The target, an adhesin biosynthesis transcription regulatory protein: MNYLVQGNESAARLELLLKLTKIESEDIKAALHDHLVRGFKASHAAHINNVQQQNFVRAYKKLNSIAQIVEQIKELDWAHFKKQI

The starting design, a 69-residue minibinder: GLIELFMEMLAALAVARSEKEALLTIEFFYNEVEKEGKRTGEEELAKEVQRLIKDTKPEVKKYYALLNN

The predicted pose of the binder on its target:
């Protein structure tokens, strides 16, 4: 399931999600930004950042799994908050 | 389709942040149009669209020359 949608992320949110990963390549981070924030297609974003497509896909899947966990935490936090009010 | 790819290139060039990004974008769409033409059997139209793409390169260089400098 895709929790990270092309062009639908803010730069600030992407930066925070990236801090939860071990992705270190500046080229891969730039490609993720161009895809998720600027809205370029994945293959286009990978190309202009000199990233092999398979490496980009692997990084996206890792970041997407982190985004899924964040959504699960938010759901639990919201359920807890509702019990407090 | 082939025309949609050309229009996507123009949109990407309008927001390109540097000459390097713009030229890499042109290279990317040149190759994508070629692949799509082969896939659909529209190779003659693809060659014509590739010519249009190639012709944008000097315009991009001219634009960034004016901005820099």
């Amino acid at each position: 399931m895709n929790y990270l949608v092309q062009g639908n992320e803010s730069a600030a949110r992407l930066e925070l999600l990236l801090k939860l990963t071990k992705i270190e390549s500046e080229d891969i981070k730039a490609a993720l930004h161009d895809h998720l924030v600027r809205g370029f297609k994945a293959s286009h974003a990978a190309h202009i950042n000199n990233v092999q497509q398979q490496n980009f896909v692997r990084a996206y899947k890792k970041l997407n799994s982190i985004a899924q966990i964040v959504e699960q935490i938010k759901e639990l936090d919201w359920a807890h908050f509702k019990k407090q009010i | 389709g082939l025309i949609e790819l050309f229009m996507e290139m123009l949109a990407a060039l309008a927001v390109a942040r540097s000459e390097k990004e713009a030229l890499l974008t042109i290279e990317f769409f040149y190759n994508e149009v070629e692949k799509e033409g082969k896939r659909t059997g529209e190779e003659e139209l693809a060659k014509e669209v590739q010519r249009l793409i190639k012709d944008t390169k000097p315009e991009v260089k001219k634009y960034y020359a004016l901005l820099n400098n």

The site consists of target residues D34, R38, S43, H44, H47 and I48, in helices, and F40 and K41, in a loop. The binder's first helix meets R38, F40 and K41, and the loop after it lies against R38. Its second helix runs from the charged D34 and R38 across I48, H44, H47 and S43.

All structures and outcomes here are computed predictions, and none has been measured experimentally. Each variant is made from the parent sequence, meaning the best design up to that point, and is compared with it.

When A16L/E21Q is introduced, the predicted complex is weaker. In the parent sequence, loop residue A16 only grazes target R38, while E21 in helix 2 forms a salt bridge with R38, rests on I48 and sits near the like-charged D34. Glutamine cannot keep the salt bridge, and leucine may crowd the loop. The variant has no reliable bound pose, and either swap could be responsible.

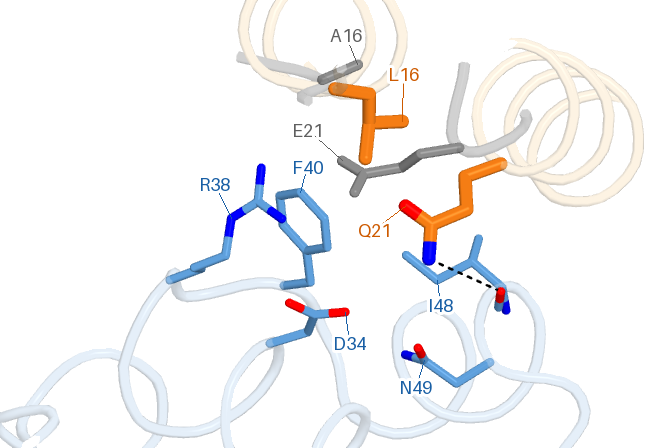
E21Q and A16L, with old side chains in gray, new ones in orange, and target D34, R38, F40, I48 and N49 in blue. Here and below, any dashes link polar atoms that lie close in one sampled model; only those that persist from model to model count as bonds in the text.

For the F28T variant, modelled binding is far weaker than that of the parent sequence. Binder F28, in helix 2, lays its ring against target S43, H44 and H47. With threonine there, the binder cannot be placed with confidence. A short, branched side chain probably cannot cover that surface, and it also suits a helix less well.

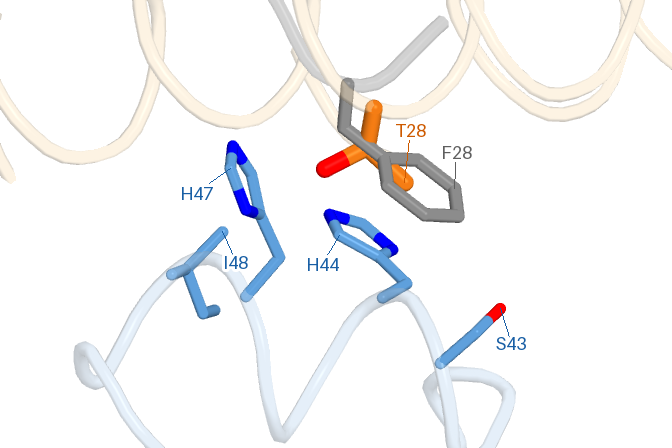
F28T beside target S43, H44, H47 and I48.

P58K/E59G strengthens predicted binding. Both positions are in binder helix 3, and neither has a lasting contact with the target before or after, so contacts do not explain the gain. Removing a proline may relieve strain in the helix, although the two effects cannot be separated. Both swaps join the parent sequence.

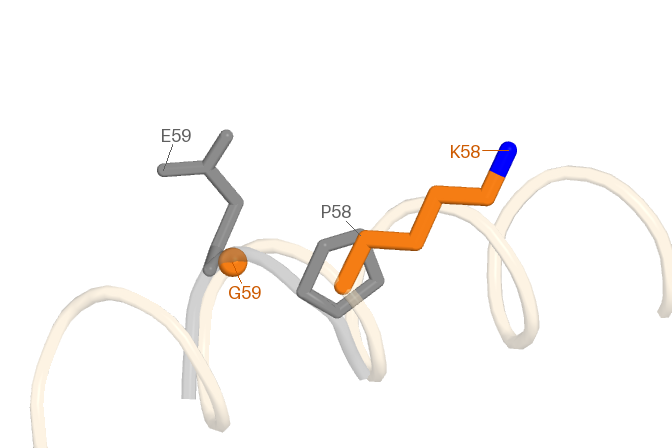
P58K and E59G, with no target residue near enough to draw.

The A12Y/F28Q substitutions sharply reduce predicted affinity. In the parent sequence, A12 in helix 1 sits against target F40, and F28 covers S43 and the two histidines. No dependable pose emerges for the variant. Tyrosine may be too large for the first spot and glutamine too polar and flexible for the second.

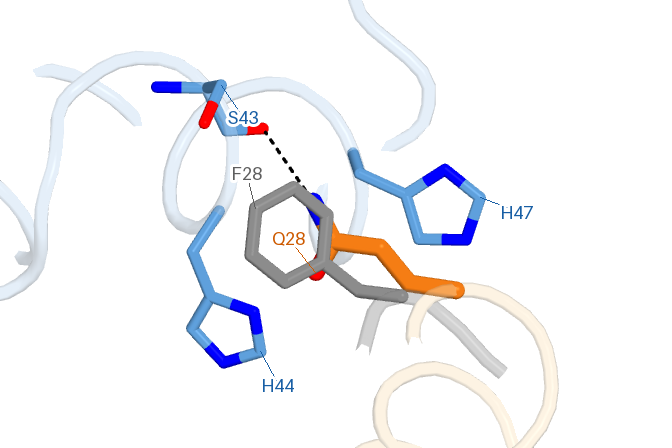
F28Q beside target S43, H44 and H47.

With A16V/E27F included, the binder is expected to fall far short of the parent sequence. Valine in the loop brushes target R38 just as alanine does. In helix 2, E27 both lies against target H47 and hydrogen-bonds to it, whereas phenylalanine keeps only the packing. The lost bond is a plausible cause, though valine may also disturb the loop.

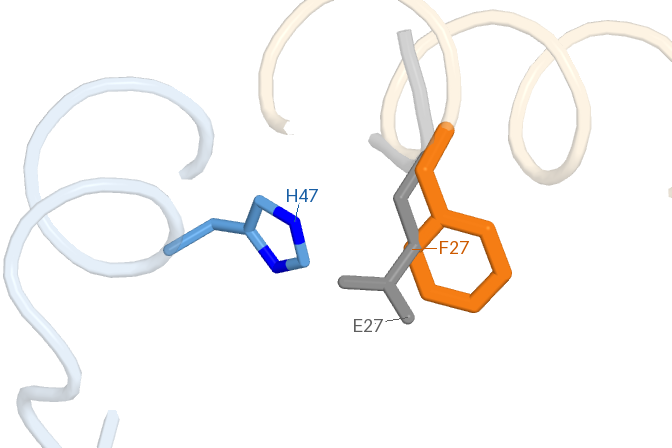
E27F next to target H47.

When A12L is introduced, the modelled complex is much weaker. The small methyl group of binder A12 fits against target F40, and with leucine there is no trustworthy pose. Since this swap stands alone, it suggests that helix 1 approaches the target too closely to admit a large side chain, which also fits the variant containing A12Y.

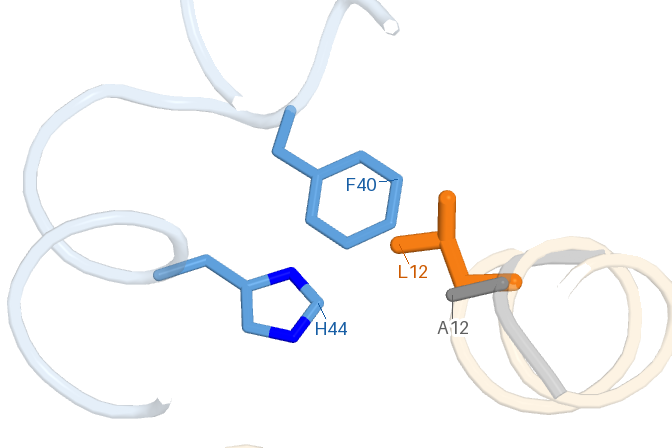
A12L with target F40 and H44.

For R17Y/F28M, computed binding is far weaker than that of the parent sequence. Tyrosine in the binder loop still leans on target R38 and removes the closeness of two positive charges, which might seem helpful. Methionine at 28 reaches target H44 and H47 but no longer S43. Loss of the flat ring may matter most, but the tyrosine could contribute.

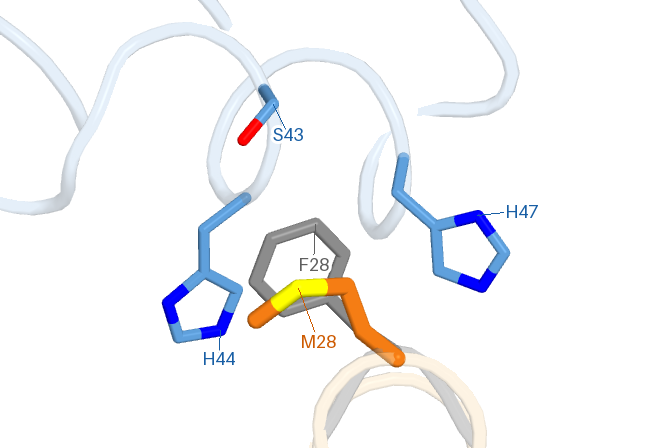
F28M with target S43, H44 and H47.

F28S/F29N greatly weakens predicted binding. These adjacent helix 2 rings both touch target H44 in the parent sequence, with F28 extending to S43 and H47. The variant has no convincing bound arrangement. Two small polar side chains probably leave too little nonpolar surface for H44 to settle against.

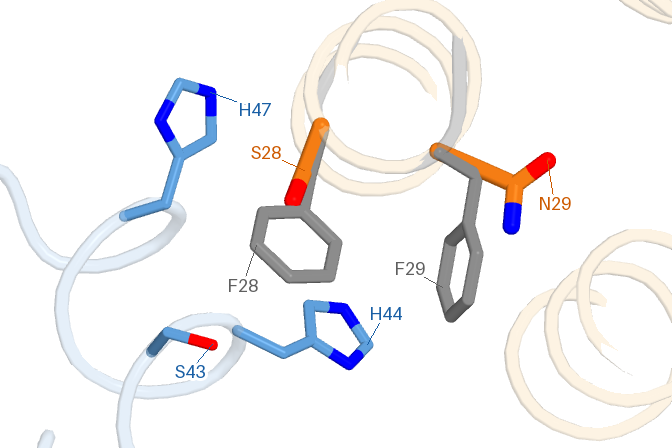
F28S and F29N, overlaid on the parent sequence's pose, with target S43, H44 and H47.

The A16G/L24F substitutions reduce modelled affinity by a wide margin. Glycine in the binder loop still skims target R38, and phenylalanine in helix 2 rests on target I48 as leucine does. The contacts therefore leave the loss unexplained. Glycine may loosen the loop, or the rigid ring may fit less well beside I48.

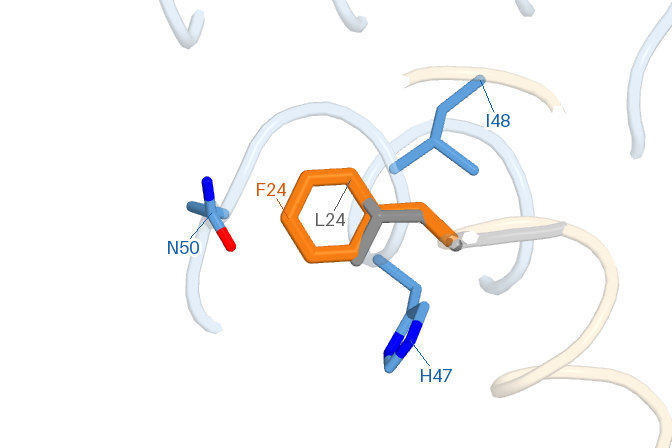
L24F near target H47, I48 and N50.

As long as it carries E21R/L24M, the binder is predicted to underperform the parent sequence badly. Binder E21 and L24 both touch target I48, and E21 pairs with R38. The variant cannot be positioned reliably. Arginine would put a positive charge where R38 has a negative partner, a likely penalty even with target D34 nearby. Methionine's share is unknown.

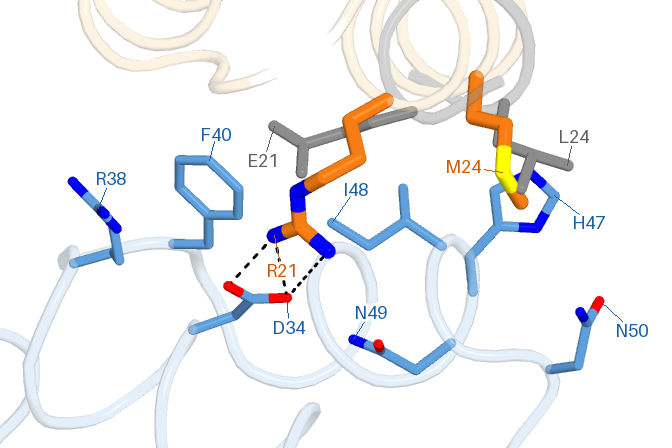
E21R and L24M among target residues including D34, R38, H47 and I48.

When T25S/T56V is introduced, the predicted complex is tighter. Serine in helix 2 retains a hydroxyl, and with it threonine's hydrogen bond to target H44, as well as the packing. Position 56, in helix 3, makes no persistent target contact with either residue. The unchanged contacts do not account for the gain, which could come from an easier fit at H44 or from packing within the binder. Both swaps are carried forward.

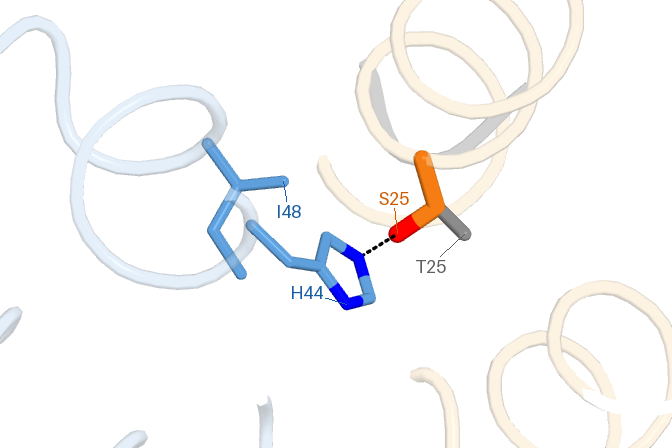
T25S beside target H44 and I48.

For the V49T variant, modelled binding is stronger than that of the parent sequence. This helix 3 swap replaces a methyl with a hydroxyl in a side chain of similar shape. Neither residue holds a contact with the target, so any benefit is presumably indirect. V49T enters the parent sequence.

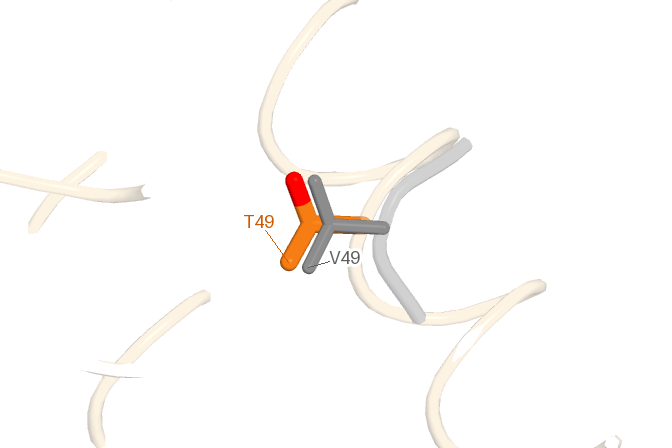
V49T, with no target residue in drawing range.

F28L severely weakens predicted binding. Leucine at this binder position keeps contact with target H44 and H47 but loses S43, as methionine does. With no second swap involved, the result suggests that hydrophobicity is not enough. The reach and flat face of an aromatic ring appear to suit the histidines and the neighbouring serine better.

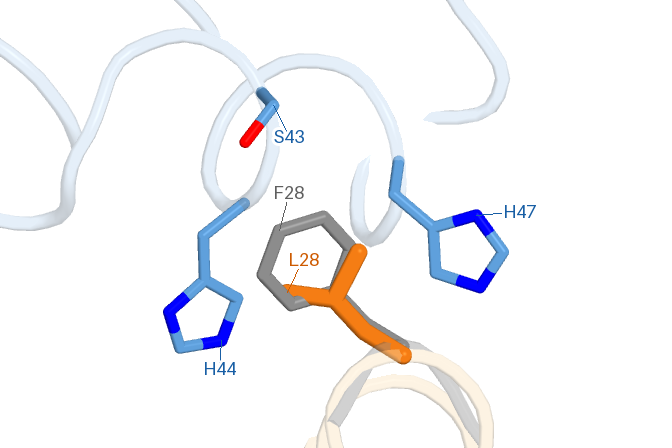
F28L against target S43, H44 and H47.

The E27N/F28Q substitutions cut computed affinity steeply. In the parent sequence both residues engage target H47, E27 through a hydrogen bond and packing, and F28 through the ring that also spans S43 and H44. No reliable pose is found. The shorter asparagine may miss H47, while glutamine gives up the aromatic surface.

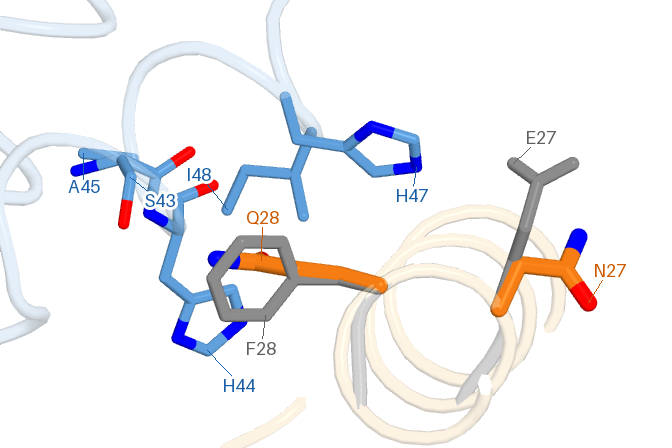
F28Q and E27N, overlaid on the parent sequence's pose, with target S43, H44, A45, H47 and I48.

With E8Y/F28D included, the binder is expected to trail the parent sequence by a long way. E8, in helix 1, lies along target K41 and forms a salt bridge that tyrosine cannot make. Aspartate at 28 puts a small charged group where the ring covered S43, H44 and H47. Either change could be costly, and the variant's pose is too uncertain to tell.

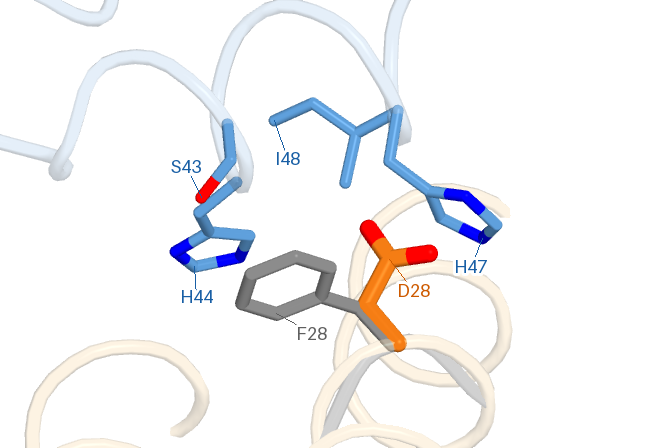
F28D, overlaid on the parent sequence's pose, with target S43, H44, H47 and I48.

When R17K/E21D is introduced, the modelled complex is much weaker, although both charges are conserved. Binder K17 stays against target R38 and gains a salt bridge to D34. D21 keeps the bridge to R38 but loses contact with I48, and binder S25 stops packing against target H44. The shorter acid may shift how helix 2 sits, at a cost that the added ion pair does not repay, but neither swap is tested alone.

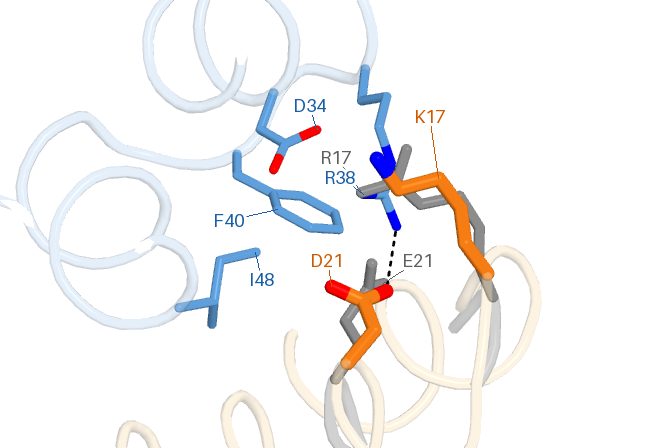
R17K and E21D with target D34, R38, F40 and I48.

For R17N/S25Q, predicted binding is far weaker than that of the parent sequence. Binder R17 lies along target R38, and S25 nestles against H44 with a hydrogen bond. The variant has no well-defined pose. Glutamine may be too long for a spot that accepts serine and threonine, and asparagine may be too short to replace arginine's packing.

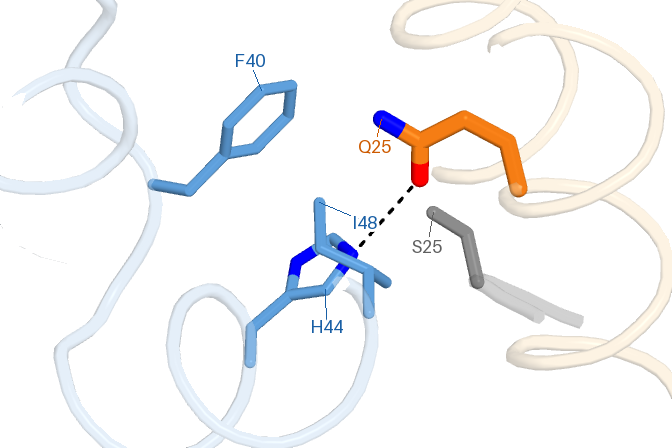
S25Q near target F40, H44 and I48.

V15E/F28N weakens computed binding drastically. V15, at the end of helix 1, touches target F40 and has a backbone hydrogen bond with R38. Glutamate could in principle keep that bond but would bring a charge against F40, while asparagine removes the ring over S43, H44 and H47. Without a dependable pose, both explanations remain inferences.

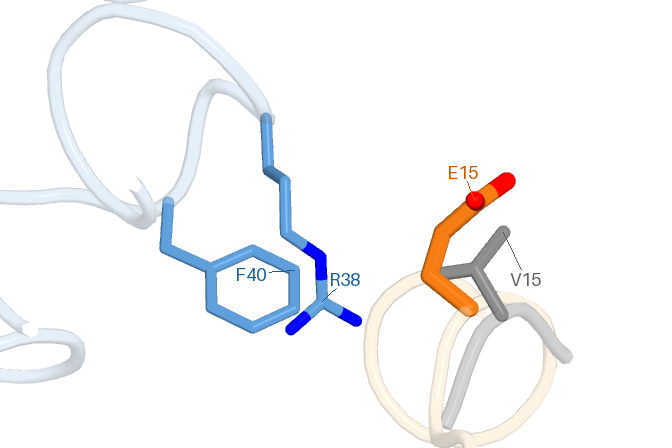
V15E, overlaid on the parent sequence's pose, with target R38 and F40.

The best design overall carries T25S/V49T/T56V/P58K/E59G: GLIELFMEMLAALAVARSEKEALLSIEFFYNEVEKEGKRTGEEELAKETQRLIKDVKKGVKKYYALLNN

It is predicted to bind far better than the starting design, and its interface is modelled with confidence. Most starting contacts persist. Binder E8 adds packing against target K41 and L24 adds a backbone hydrogen bond with H47, while A12 is no longer among the steady contacts.

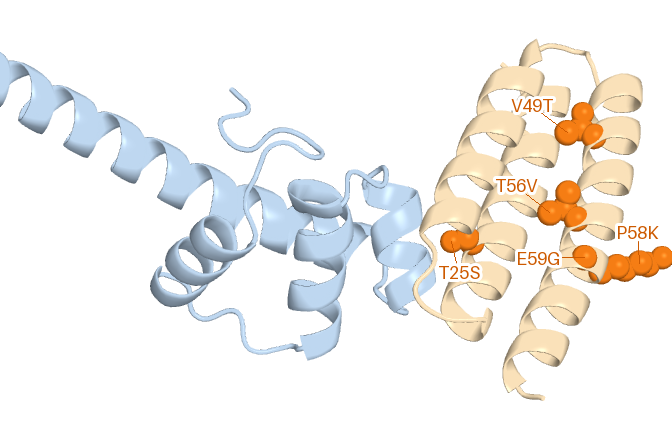
The final complex, with the target in pale blue, the binder in pale orange and side chains that differ from the start as orange spheres.

For this target, the predictions favor a binder whose second helix covers H44, H47 and I48. The clearest requirement is phenylalanine at binder position 28, spanning target S43 and both histidines. Threonine and leucine each fare far worse as single swaps, as does every paired variant that removes the ring. Around it, the favored design has a small hydroxyl side chain at 25 and phenylalanine at 29 for target H44, glutamate at 27 to hydrogen-bond with H47, leucine at 24 against I48, and glutamate at 21, long enough to reach both R38 and I48. Binder E8 pairs with target K41, V15 sits on F40, and R17 lies along R38. These further preferences rest on paired swaps and are less certain.

The predictions argue against bulk at binder position 12 and, more tentatively, against a long side chain at 25 or changing the charge or length of E21. Every predicted gain includes a swap in helix 3, which has no steady target contact, so they favor preserving the chemistry of the binding face while adjusting the scaffold behind it.